# Mutating a helical minibinder against a Symmachiella protein

A tyrosine marks the target site, sitting on a strand within a surface made of strands, loops and one face of a helix. The target is a putative restriction endonuclease domain-containing protein from Symmachiella, and the 72-residue minibinder meets it with two helices. Every structure and outcome here comes from computed predictions of the interface, not from measured binding.

Target sequence: MATTILITAEEYLLQAESDRPTELVKGVIYTMNPPGFRHGQICSRIAFLLQGFLEENPTGTVVCNDSGVITQRNPDTVRGADVAYYSYQTVPRGQAPEGYPPGPPDIVFEVLSPNDQVANIKQKTSEYLRVGVAVVCVVDDRQRSITTYRARDQTDVLDETDELTFPNEMPGFVVPVAKIFA

Starting binder: MTRRERLEKKAEQLRYIIGVDEAYMNLVLESLAQVPPGSEASKEGWAEYNMMRGFRDYDLAKLAATEAALAQ

Here is the predicted structure of the unmutated complex.
Amino acid sequence: MATTILITAEEYLLQAESDRPTELVKGVIYTMNPPGFRHGQICSRIAFLLQGFLEENPTGTVVCNDSGVITQRNPDTVRGADVAYYSYQTVPRGQAPEGYPPGPPDIVFEVLSPNDQVANIKQKTSEYLRVGVAVVCVVDDRQRSITTYRARDQTDVLDETDELTFPNEMPGFVVPVAKIFA
Amino acid sequence: MTRRERLEKKAEQLRYIIGVDEAYMNLVLESLAQVPPGSEASKEGWAEYNMMRGFRDYDLAKLAATEAALAQ
Repeated sequence: MATTILITAEEYLLQAESDRPTELVKGVIYTMNPPGFRHGQICSRIAFLLQGFLEENPTGTVVCNDSGVITQRNPDTVRGADVAYYSYQTVPRGQAPEGYPPGPPDIVFEVLSPNDQVANIKQKTSEYLRVGVAVVCVVDDRQRSITTYRARDQTDVLDETDELTFPNEMPGFVVPVAKIFA
Repeated sequence: MTRRERLEKKAEQLRYIIGVDEAYMNLVLESLAQVPPGSEASKEGWAEYNMMRGFRDYDLAKLAATEAALAQ
């Protein structure tokens, strides 16, 4: 039996701030590389486009800056989503929780950094879908593409000539993929 | 971009994503070879493999449709 003390999502939330970004994976805290300029630029554009739509069509809340999502319990995993959207059915308007939201986001965006390992992004995608995230969007600046993953094996690859839409989660939201990579 | 150029680019993107999915599926298989059959780790590994296979197969169907459109 390993002698490592496994940390819960709740204990992780209360940890002293680190010099580096972290994630909790099966009860163990891992240090991550800080994100680069382009990663932040793309995250900012996604959040801006989502927030702009929500100003006129208030259906939920966009969060960013590695907001924690619990993807597994016993032992616990908490992933820092680059950008996430929670409908008001999950997080009622005006009721920002002090800890973790009562359920997963409806949409998660993961923006690839140049040195991200493929296995890690595939594992995160699987984790998000298993806990009930409706759409996982993997944003690949090198390929200038967004791959969306939904339950029941649904996937779609969008390039800069396509539009990003969420007909079930954010009806009416339509943006050219090119705007995200601009 | 012409219709043909869009379809060719889509096919290229699908081939790339399928290749990535297959590489990951192989990593999961290698991991499965290291755990006892019937264990909880084995069950988790097969669930992961089957999920990724589902996505890969969906993209294969899209690639086939794209290639058929290019042949017209």

Each candidate is built on and compared with the template, the best design so far.

## 1. R6K, E48R, F55L

Once R6K, E48R and F55L are made, the predicted interaction is severely undermined. The candidate cannot be placed reliably on the target. In the template, binder Arg6 grazes target Thr161, binder Glu48 bonds with target Ser126 and Arg130, and binder Phe55 lies against a patch around target Leu129 and Tyr149. Charge repulsion from Arg130 and loss of the ring are both plausible causes, though neither is isolated.

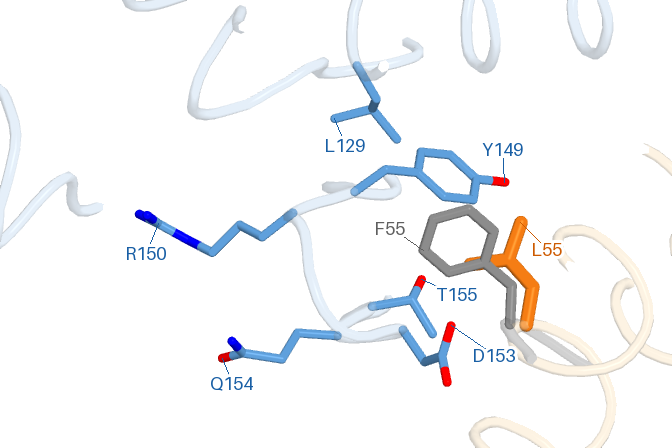
F55L laid onto the template's pose near target Leu129 and Tyr149, with the old side chain gray, the new one orange and target residues blue. Here and below, any dashes link polar atoms that lie close in one sampled model; the description keeps to bonds found in a majority of the models.

## 2. D59L

Predicted affinity following D59L increases, and this candidate becomes the template. On helix 2, binder Asp59 hardly reaches target Thr155, whereas leucine rests against it, probably suiting the threonine's methyl group better than a carboxylate does. Binder Leu14 also replaces Gln13 against target Val157, while binder Phe55 loses target Gln154 and Thr155.

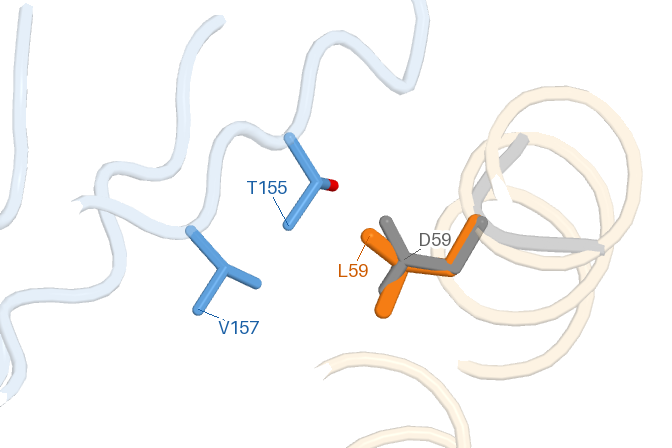
D59L beside target Thr155 and Val157.

## 3. Y58H, L59D, A69L

Y58H, L59D and A69L together appear to impair modelled binding, so the template stays. Binder His58 loses the tyrosine's contact with target Gln154, although it and binder Lys62 gain hydrogen bonds to the backbone of target Thr155. Binder Asp59 gives up the leucine's packing, and position 69 has no lasting contact either way. Reversing the previous gain probably contributes.

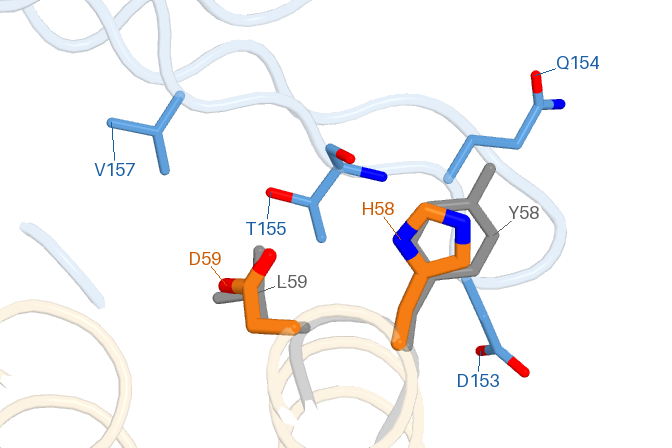
Y58H and L59D beside target Asp153, Gln154 and Thr155.

## 4. V20A, E48L, Y58W

With V20A, E48L and Y58W in place, the computed interaction is greatly weakened. No dependable complex emerges, and the mutations are dropped. Alanine shortens binder Val20, which meets target Val118 and Lys122. Leucine cannot form binder Glu48's salt bridge to target Arg130, and tryptophan adds bulk near target Asp153 to Thr155. Any of these could be responsible.

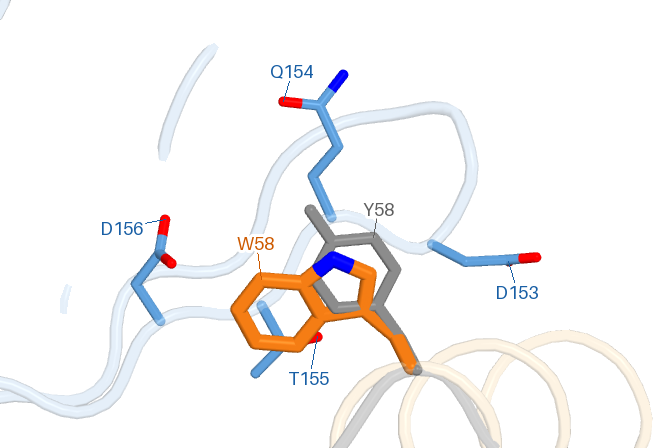
Y58W laid onto the template's pose near target Asp153 to Asp156.

## 5. Y16H

Expected affinity following Y16H falls sharply, and the template keeps Tyr16. Both rings lie against target Gln143 from helix 1, and binder Ile17 even gains contact with target Val157. The contacts do not explain this loss.

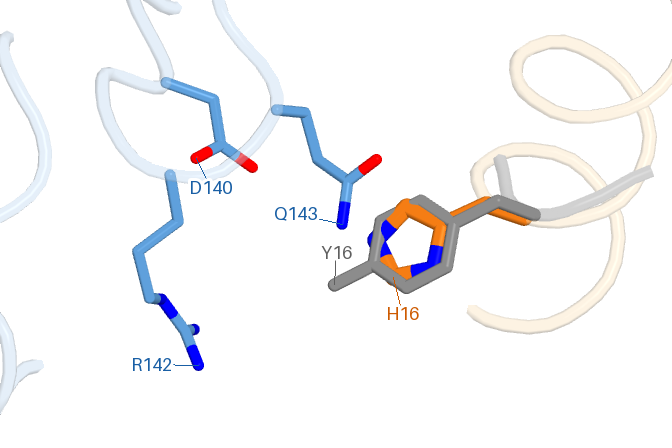
Y16H beside target Asp140, Arg142 and Gln143.

## 6. Y58A

Y58A appears to improve predicted binding and is carried forward. Binder Tyr58 covers target Asp153, Gln154 and Thr155, a stretch that alanine only skims. However, binder Phe55, one helical turn away, now reaches target Arg150, Gln154 and Thr155, which suggests that the tyrosine crowds its neighbour. Elsewhere, binder Gln13 loses contact with target Asp159.

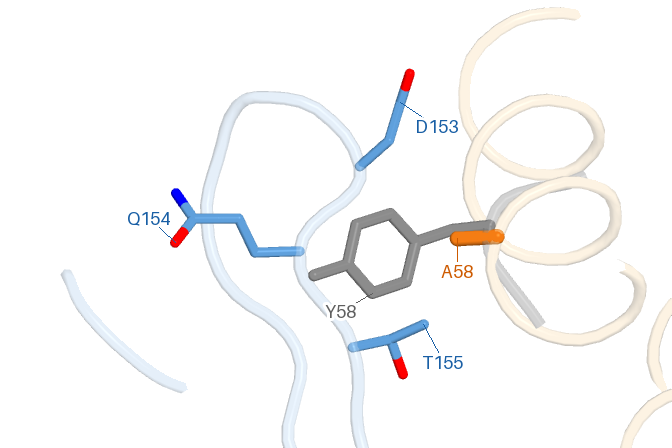
Y58A beside target Asp153, Gln154 and Thr155.

## 7. Q13L, I17V, D21T

Once Q13L, I17V and D21T are made, the modelled interaction is strengthened, giving a new template. On helix 1, binder Gln13 and Ile17 only brush the target. Their replacements both settle against target Val157, and binder Leu13 also meets target Gln143, Ser145 and Asp159. Binder Thr21 hydrogen-bonds to target Lys122 in place of the aspartate's salt bridge. Better burial of the nonpolar valine on the target's strand may help, but no single mutation can take the credit.

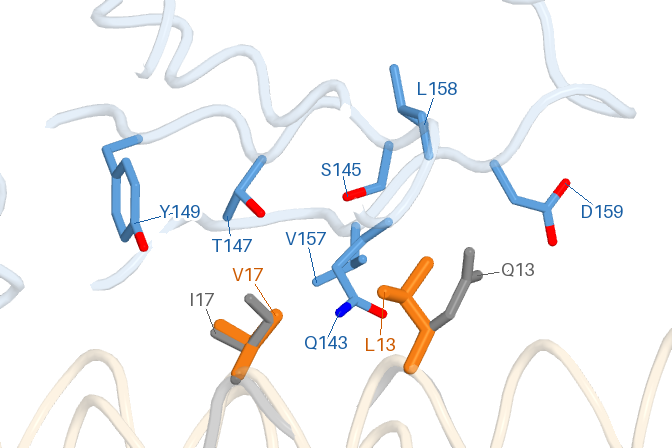
Q13L and I17V beside target Gln143, Ser145, Val157 and Asp159.

## 8. L27M

Computed affinity following L27M stays about level, so the template is unchanged. On helix 1, methionine turns binder Leu27's glancing contact with target Ala119 into packing. An alanine may offer too little surface for this to matter.

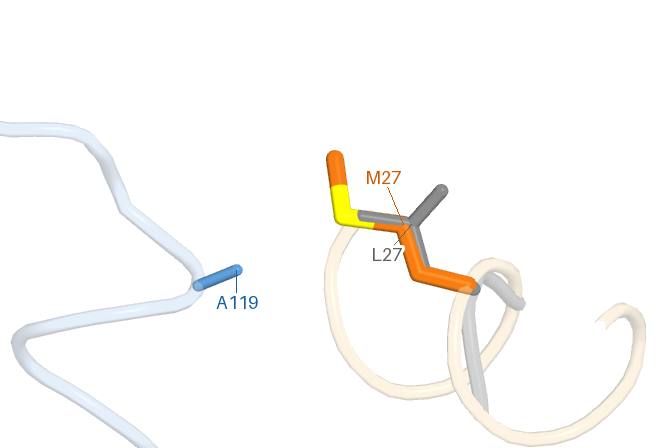
L27M beside target Ala119.

## 9. K10Q, F55V, A58L

K10Q, F55V and A58L appear to impair predicted binding severely. The candidate finds no convincing placement and is set aside. Binder Lys10 forms salt bridges with target Asp159 and Asp162, which neutral glutamine cannot do, and hydrogen-bonds to the backbone of target Val157. Valine probably cannot span binder Phe55's patch, while leucine returns bulk to position 58. Their effects cannot be separated.

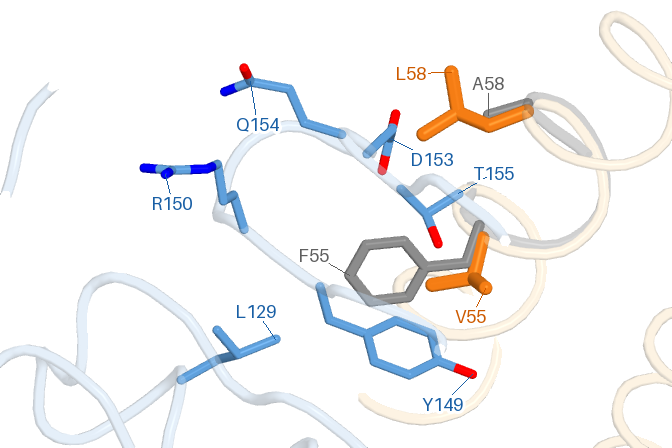
F55V and A58L laid onto the template's pose near target Leu129, Tyr149, Asp153 and Thr155.

## 10. Y16R

Once Y16R is made, the expected interaction is roughly preserved, and the template retains tyrosine. Binder Arg16 keeps the contact with target Gln143, so a ring seems unnecessary. Arginine and tyrosine both reach farther than histidine, which might matter, although all three contact the same residue.

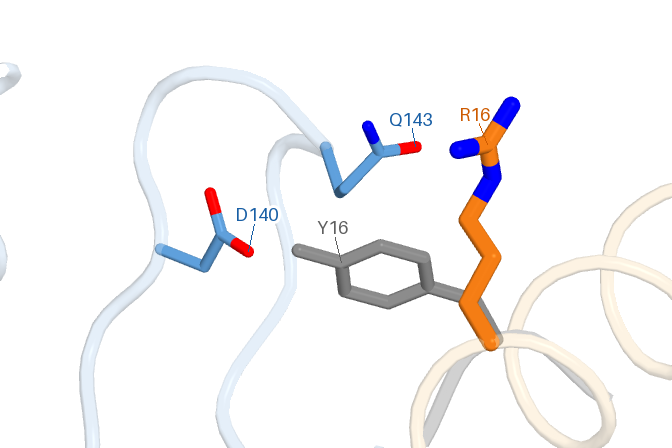
Y16R beside target Asp140 and Gln143.

## 11. R6Q

Predicted affinity following R6Q is essentially maintained, and the mutation is not kept. Early in binder helix 1, either side chain leans on target Thr161, suggesting that this contact needs no positive charge.

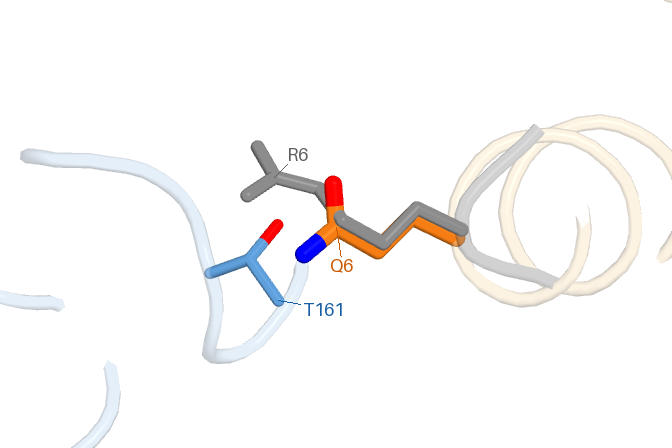
R6Q beside target Thr161.

## 12. E44P

E44P appears to have little effect on modelled binding, leaving the template as it is. On helix 2, binder Glu44 grazes target Lys26, while proline makes no persistent contact. Proline often disrupts helices, but seems tolerated at this marginal position.

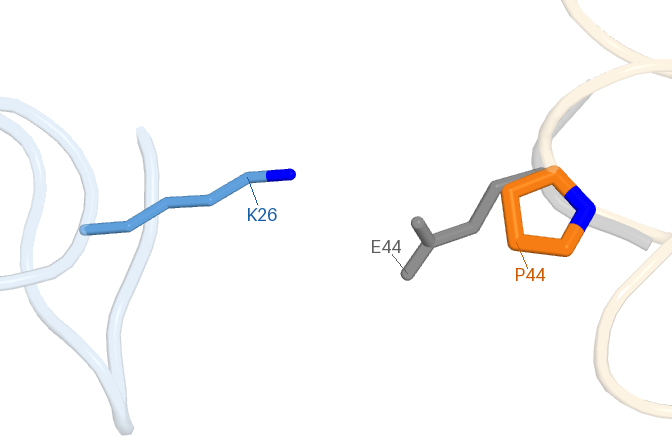
E44P near target Lys26.

## 13. A58V

With A58V in place, the computed interaction stays much as in the template, which keeps alanine. Binder Val58 sits more fully against target Asp153 and Thr155, to no clear benefit. It is presumably small enough to leave room for binder Phe55.

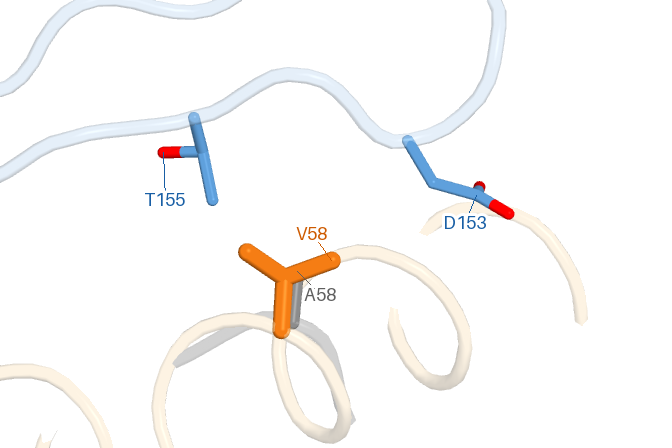
A58V beside target Asp153 and Thr155.

## 14. L13Q, Y16M, G54D

Expected affinity following L13Q, Y16M and G54D decreases steeply. There is no trustworthy bound arrangement, and the template stands. Glutamine may forfeit binder Leu13's packing around target Val157, and methionine replaces the ring against target Gln143. Binder Gly54 just reaches target Asp153, so an aspartate there could be repelled. The individual costs are unresolved.

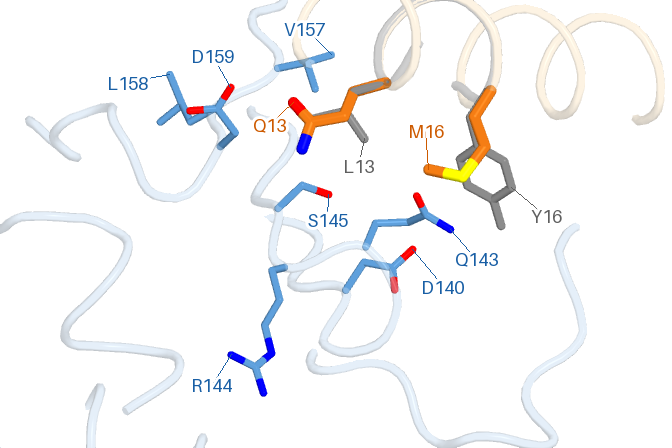
L13Q and Y16M laid onto the template's pose near target Gln143, Ser145, Val157 and Asp159.

## 15. K62Y

K62Y appears to impair predicted binding greatly and is discarded. The candidate has no reliable position on the target. On helix 2, binder Lys62 lies along target Asp156 and forms a salt bridge with it. Tyrosine cannot supply that charge, the likeliest explanation, although its bulk may also interfere.

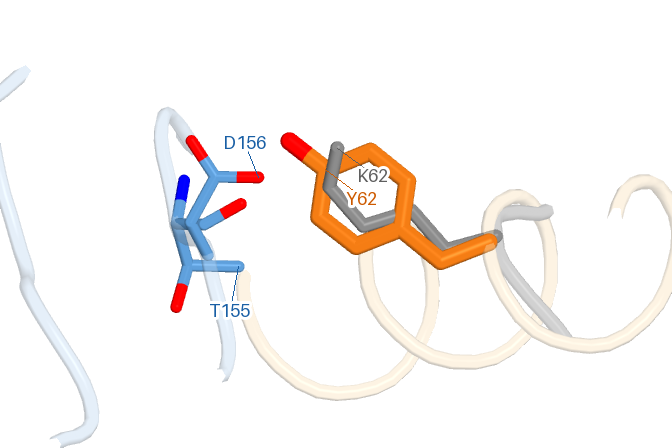
K62Y laid onto the template's pose near target Thr155 and Asp156.

## The final design

Candidate 7 is the overall best, with far better predicted binding than the start and a confidently modelled interface. It carries Q13L, I17V, D21T, Y58A and D59L.

Final binder: MTRRERLEKKAELLRYVIGVTEAYMNLVLESLAQVPPGSEASKEGWAEYNMMRGFRDALLAKLAATEAALAQ

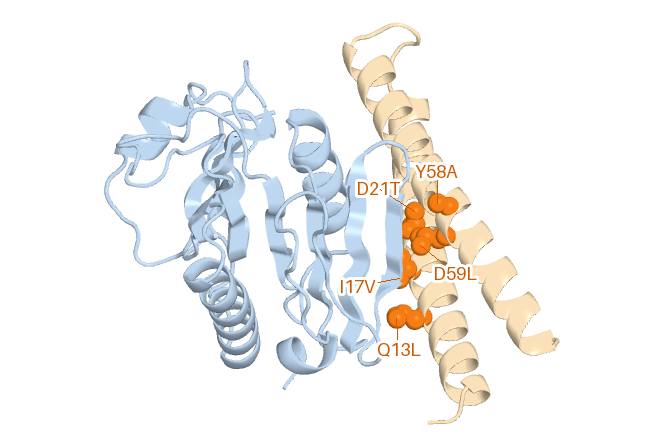
The final complex, with the target pale blue, the binder pale orange and side chains that differ from the start as orange spheres.

## What this target wants

On binder helix 1, the predictions favor nonpolar side chains at 13, 14 and 17 around target Val157, with Lys10 facing target Asp159 and Asp162. Binder Val20, Thr21 and Tyr24 meet the target helix at Val118, Ala119 and Lys122, the threonine supplying a hydrogen bond. Binder position 16 accepts tyrosine or arginine, while histidine is strongly disfavored.

On binder helix 2, they favor leucine at 59 against target Thr155, a positive Lys62 against target Asp156, and a small alanine or valine at 58. Nearby, binder Phe55 covers the patch around target Leu129 and Tyr149, and binder Glu48 pairs with target Ser126 and Arg130.

The predictions argue against tyrosine at binder positions 58 and 62. They also caution against shrinking Phe55, removing the charge of Lys10 or Glu48, or placing an acid at 54, though that evidence comes only from combined mutations.